Q: The target is a serine-type D-Ala-D-Ala carboxypeptidase from Cellvibrionales.

Target sequence: MNTSLFAQLTGQTDTHIVSNATDCPVHKALVEPWCLLAERAAARGIQMRVASGFRSFSRQLMLWNAKANGTRPVLNDRSEAIDVATVDDETLVFAILRWSALPGASRHHWGCDVDVYDAAAVPRDYALRLVPEEYLPGGPFQLLSRWLDESGLMDDGFFRPYAEDRGGVAPELWHLSYRPLADEFASAMNQAQLQSLIENTDIALKDAILDNFHSIYSKFVVLPC

Starting binder: MDERLEKLLEASRRAKASQDYERLIEVWERLAELGEELYGEAAKDFFPNELQHVRARKDAWMR

Here is the predicted structure of the unmutated complex.
């Protein structure tokens, strides 16, 4: 097994990442296709900016633990915070997984996935939430969402990995992925290696994660092409 | 280039690379103040617009 590729795949290294070519750190091979897509958006009056790009393993772990302990919100499908103290560990694991990946399993570790918004559509003091309501009709990013649907993203190599609700990660209209890079990382993902990584991580809810690992992997980690 | 500006821009690059978004906000707050001091009207859009982008992301990385 190529240990360098596994380290990139799981966000344990940043050797594939450039930090200052876009709004966020991203994979070095994403820069040119991203810039071309953003230029097409700008021609339509959309100032597409990257809200989130590359995330390291340690950053995702910190986010996971913060959600598990209630210091960061866990949202239901109506974008309402649940009270994490009122649910058992297994319920909480799946509630977090609805919107957030396990450390090691985030597509953001690959550096070819970006969360996008339209900076021209909001005032300077707007606090971005990355929730469906912002991207659906009536939200400030409805123009961006419609343009992405109509633009032929596949011609530029981009797609939405969470376009439909299949019982795993909820639909994320803000989340774009660059297929040439994503296909390489997705084909390298390995259940046994990811499970071993989790076993050796100081992660909240570890027993519930491991007790359900096959189901979690099949529903939330492995995605259709 | 003004030495304070150079140091803040380098701090911004470091905060972005380390994914320290709270620090990145702090750096751009200072850049917006310095930009107004150094350039006045000529900088009225650039530094505040970049600060807006950095602030808009405050909670987005939690998703």

A: All structures and binding changes here come from a model's prediction of each variant's interface, not from measurement.

Q: What does Q19→E do in the binder's loop?

A: Computed binding stays about level, so the start remains the incumbent. Glutamine packs against target F54 and hydrogen-bonds to its backbone; glutamate bonds to target S56 instead and rests against R59, apparently an even trade.

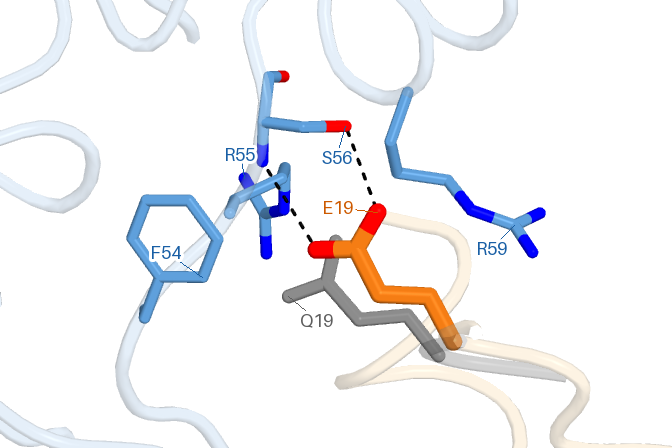
Q19→E beside target F54, S56 and R59, with the old side chain gray, the new one orange and target residues blue. Here and below, any dashes link polar atoms that lie close in one sampled model; the discussion ignores those that don't recur across predictions.

Q: And K16→F in helix 1 with W61→Q in helix 3?

A: The variant ranks worse. In the incumbent, K16 hydrogen-bonds to the backbone of target T22, and W61 lies against target R59, M62, L63 and R72. The variant cannot be placed reliably, and either edit could be responsible.

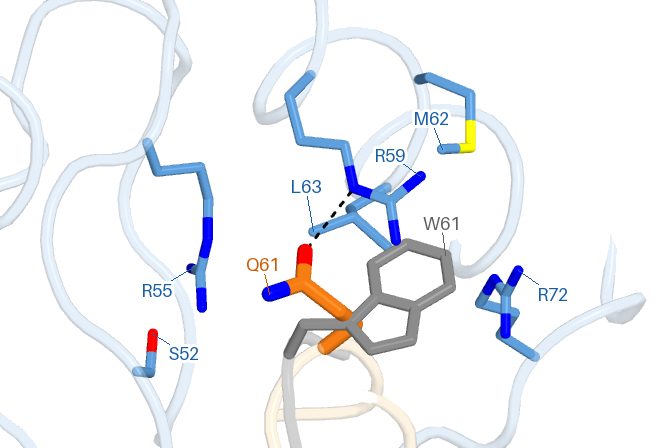
W61→Q near target R59, M62, L63 and R72.

Q: How about Q19→T with H53→E?

A: This pair is predicted to impair binding. H53, in helix 3, hydrogen-bonds to target Y117 and the V50 backbone while touching D23. Glutamate might be repelled by that aspartate, but the pose is uncertain and Q19→T may contribute.

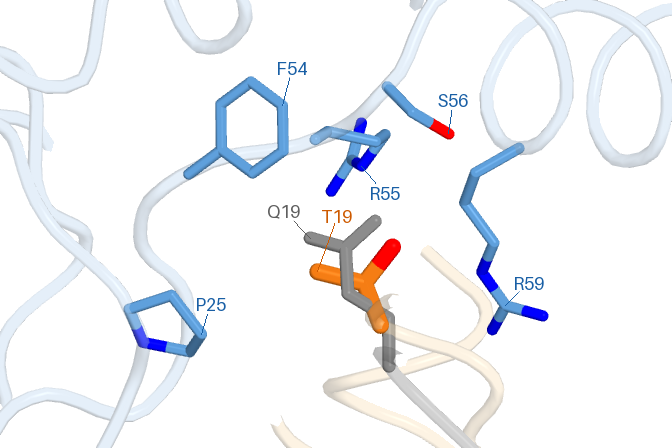
Q19→T near target P25, F54 and R59.

Q: What about K16→Y together with D45→Y?

A: Computed binding goes down. Tyrosines remove both the positive charge beside target D23 and the helix 3 salt bridge to target R124. Either loss could matter, and no dependable pose shows where the rings go.

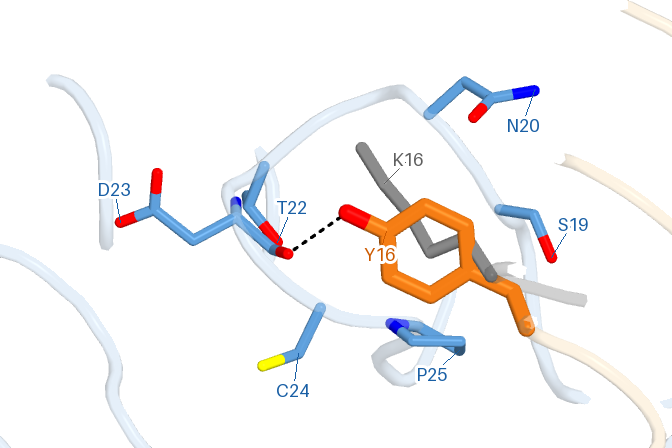
K16→Y beside target N20, T22 and D23.

Q: How does E50→H fare in helix 3?

A: It is a poorer predicted binder. E50 forms a salt bridge with target R49, which a mostly neutral histidine cannot reproduce. That is a plausible cause, though the new contacts are uncertain.

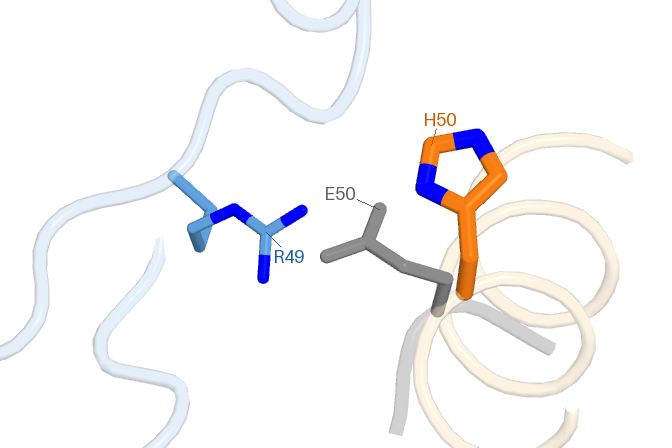
E50→H beside target R49.

Q: And E50→Y?

A: It also ranks worse, with no trustworthy placement. Both replacements lack a negative charge, suggesting that target R49 favors an acidic partner.

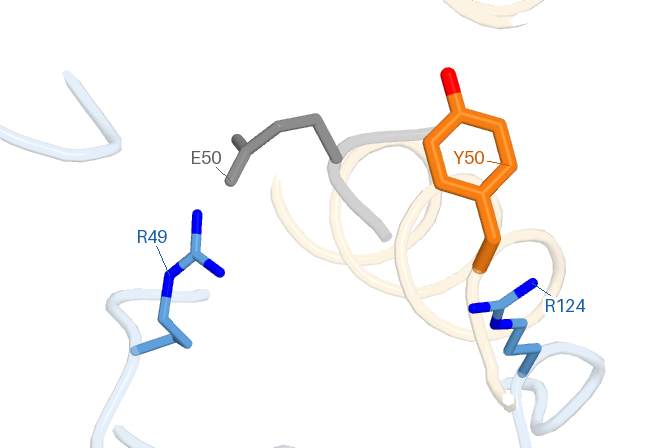
E50→Y laid onto the incumbent's pose, near target R49 and R124.

Q: What happens with D59→Q, further along helix 3?

A: Computed binding rises sharply, and this becomes the incumbent. Both side chains only graze target L128. Elsewhere, binder A56 gains packing against target Y117 and L128, and binder Q19 against target P25, while binder A60 and W61 lose some. Removing a charge beside a hydrophobic patch may let the helix settle better.

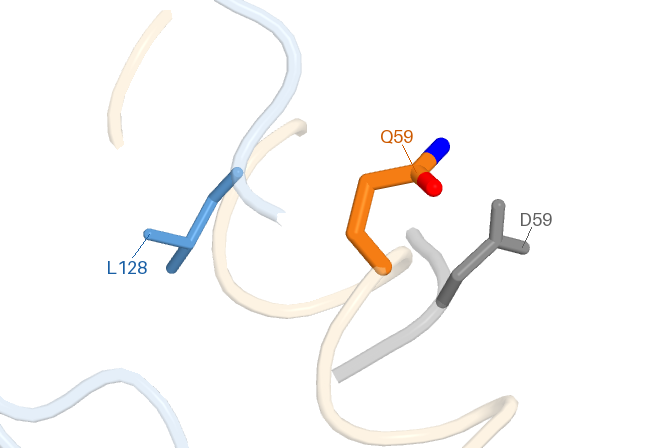
D59→Q beside target L128.

Q: What does R57→M do on the same helix?

A: The modelled interface improves greatly, and the edit is kept. Methionine gives up arginine's contacts with target D23, including a hydrogen bond to its backbone, but still lies against target C24 and A51. Binder K16 takes up bonding to that backbone, and Q59 now meets target L128. An uncharged chain probably suits these small nonpolar neighbors better.

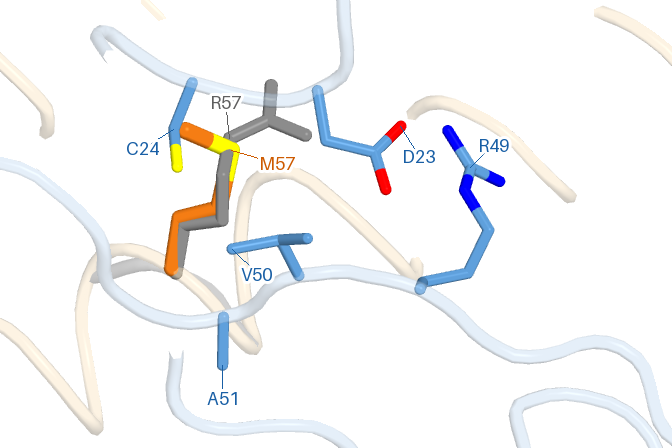
R57→M near target D23, C24 and A51.

Q: And W61→E?

A: It ranks about the same and is not kept. Tryptophan leans on target R59; glutamate forms a salt bridge with it and touches target L63. Charge pairing may compensate for the missing ring.

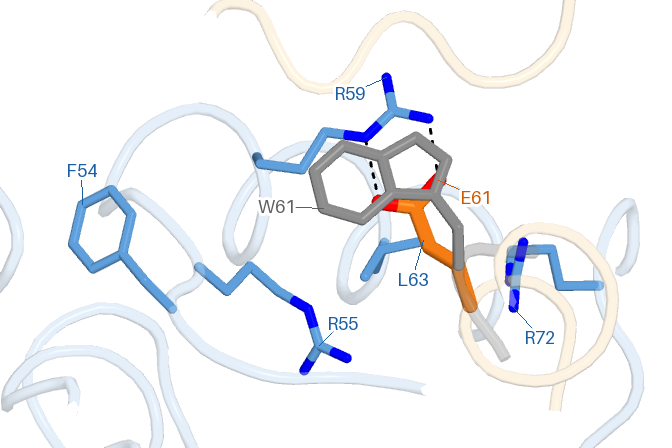
W61→E near target R59, L63 and R72.

Q: What about Q59→E with W61→R?

A: Computed binding falls steeply, leaving no reliable pose. One edit returns a negative charge to the vicinity of target L128, and the other puts a positive charge near target R59. Both look unfavorable, but their effects cannot be separated.

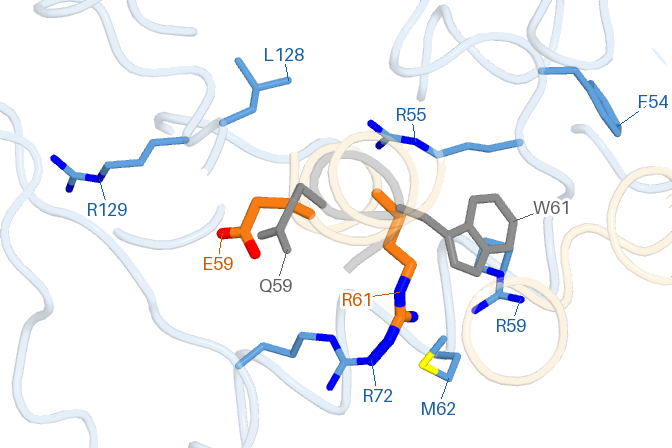
Q59→E and W61→R near target R55, R59 and L128.

Q: How do Y21→R in helix 2 and R63→Q at the binder's tail fare?

A: Together they rank far worse. In the incumbent, Y21 only brushes target P25, while R63 lies against target L130 and hydrogen-bonds to its backbone. Without a dependable structure for the variant, neither edit can be singled out.

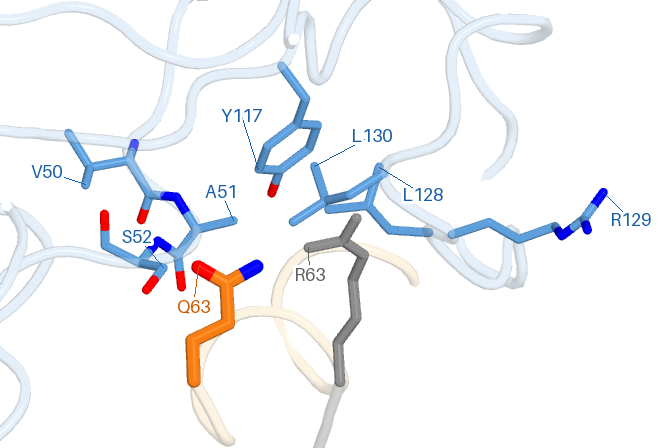
R63→Q laid onto the incumbent's pose, near target L128, R129 and L130.

Q: And W61→D?

A: Predicted binding hardly moves, so the incumbent stays. Aspartate exchanges tryptophan's packing for salt bridges to target R55 and R59. This basic patch accommodates either acid without evident gain.

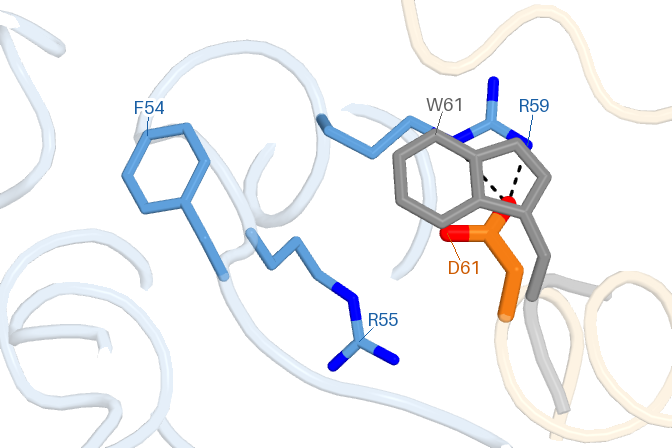
W61→D beside target R55 and R59.

Q: What comes of H53→N with A56→I?

A: The pair is predicted to improve binding, and both edits carry forward. Asparagine keeps histidine's hydrogen bonds to target Y117 and the V50 backbone, though it loses the packing against Y117. Isoleucine retains alanine's contacts with target Y117 and L128 and also reaches A51. Fuller hydrophobic packing is a possible reason, but the edits arrive together.

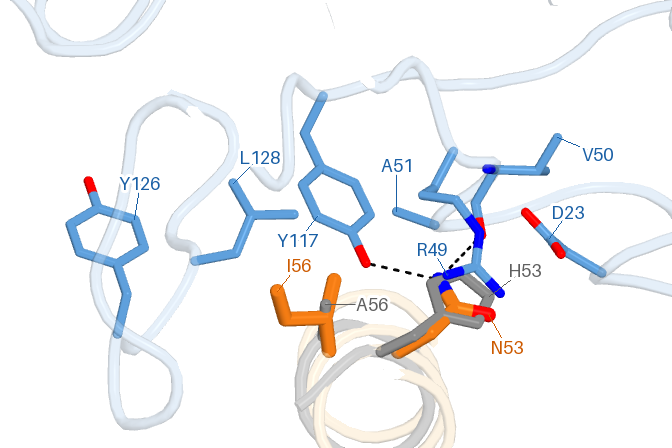
H53→N and A56→I among target V50, A51, Y117 and L128.

Q: What about D45→E with N53→H?

A: The ranking is essentially unchanged, and the incumbent stands. Glutamate preserves the salt bridge to target R124, and histidine still bonds to target Y117. This hints that I56 drives the preceding gain, though the accompanying D45→E prevents a clean comparison.

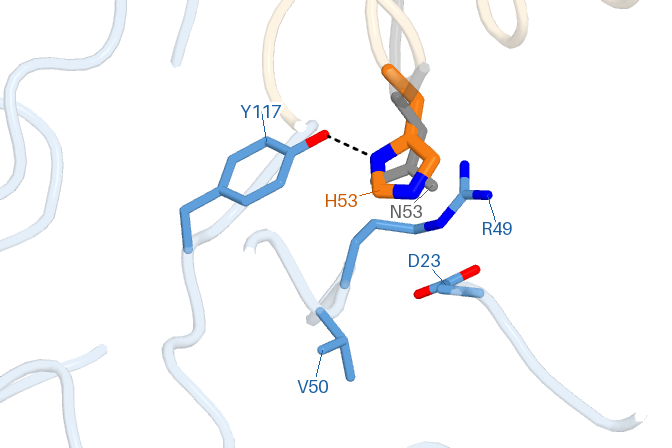
N53→H near target D23, R49 and Y117.

Q: And K44→R with D45→L, both in helix 3?

A: The modelled interface deteriorates. Position 44 makes only marginal contact with target R124 either way, whereas leucine at 45 forfeits the salt bridge to it, the likelier cause.

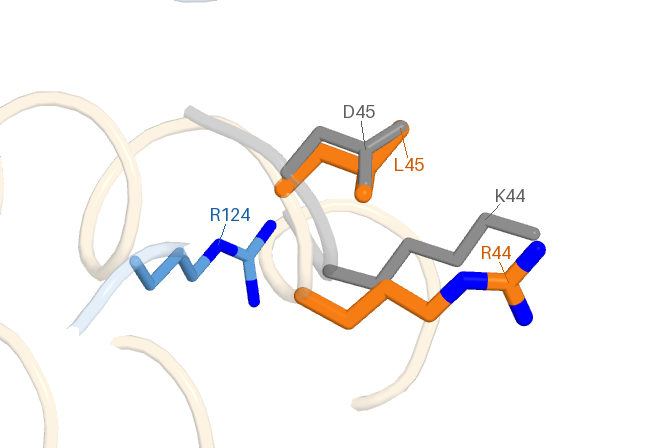
K44→R and D45→L beside target R124.

Q: What does Y21→M do?

A: It gives a far poorer predicted binder with an uncertain pose. Tyrosine's glancing contact with target P25 does not explain so large a drop; it might instead support the binder's own fold.

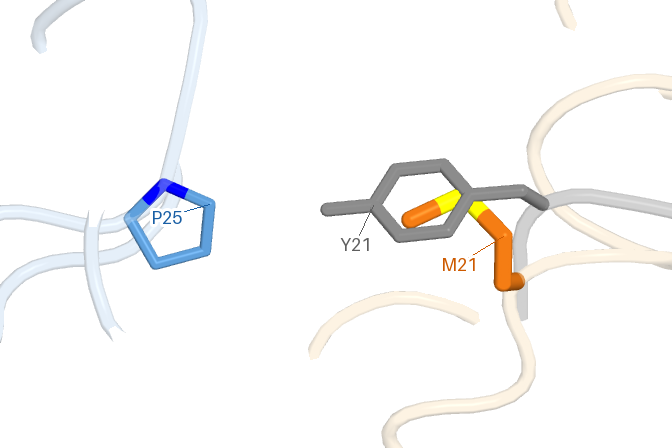
Y21→M laid onto the incumbent's pose, beside target P25.

Q: How about N53→R?

A: Computed binding drops a long way. The hydrogen bonds to target V50 and Y117 disappear, and arginine brings its positive charge close to target R49. Repulsion and lost bonding probably both contribute.

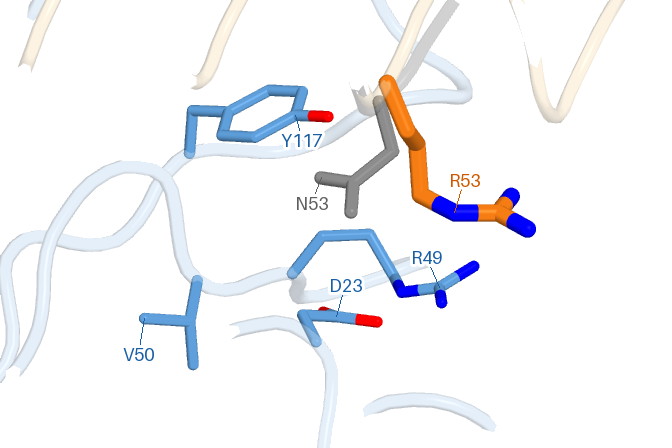
N53→R near target R49, V50 and Y117.

Q: And R13→K in helix 1 with M62→A in helix 3?

A: This variant ranks much worse and cannot be positioned with confidence. In the incumbent, R13 rests against target N20 and bonds to it through its own backbone, while M62's backbone bonds to target R72. Such bonds could survive either edit, so the contacts leave the cause unclear.

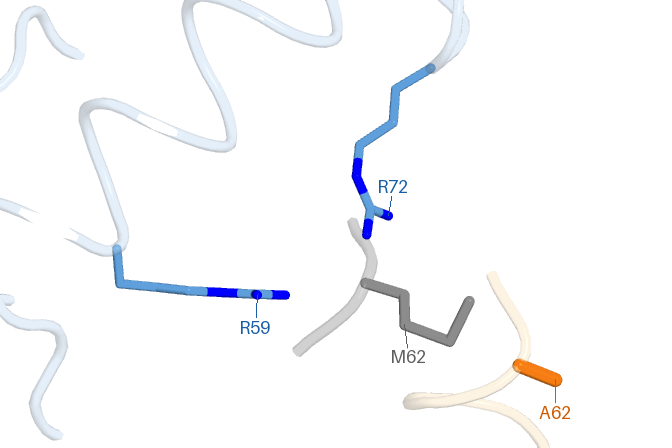
M62→A laid onto the incumbent's pose, near target R59 and R72.

Q: Which design ranks best overall?

A: The one carrying H53→N, A56→I, R57→M and D59→Q. It is a far better predicted binder than the start, with a confidently modelled interface.

Its sequence: MDERLEKLLEASRRAKASQDYERLIEVWERLAELGEELYGEAAKDFFPNELQNVRIMKQAWMR

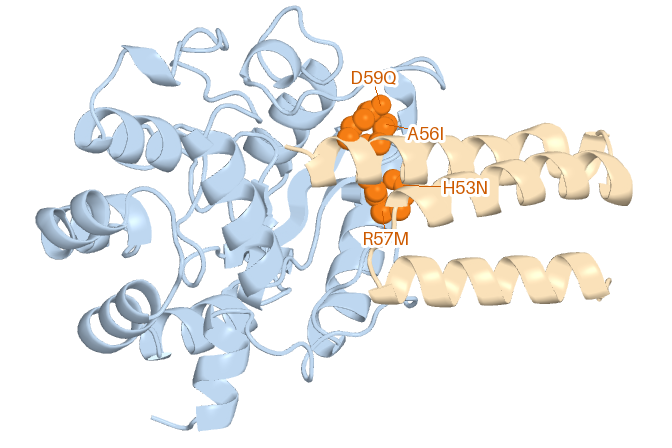
The whole final complex, with the target pale blue, the binder pale orange and side chains that differ from the start as orange spheres.

Q: What does this target want from a binder?

A: The predictions favor an interface carried mainly by helix 3, beginning with acids at 45 and 50 to pair with target R124 and R49. Position 53 suits asparagine or histidine, which can hydrogen-bond to target Y117. Around target C24, A51 and L128, they favor uncharged side chains: methionine at 57 and glutamine at 59 have the clearest support, and isoleucine at 56 probably helps. Position 61, facing target R59, accepts tryptophan or an acid.

They disfavor losing the acid at 50, placing arginine at 53 and replacing Y21 with methionine. Evidence from paired edits alone also advises keeping an acid at 45, avoiding a positive charge at 61, and retaining binder R13, K16, M62 and R63.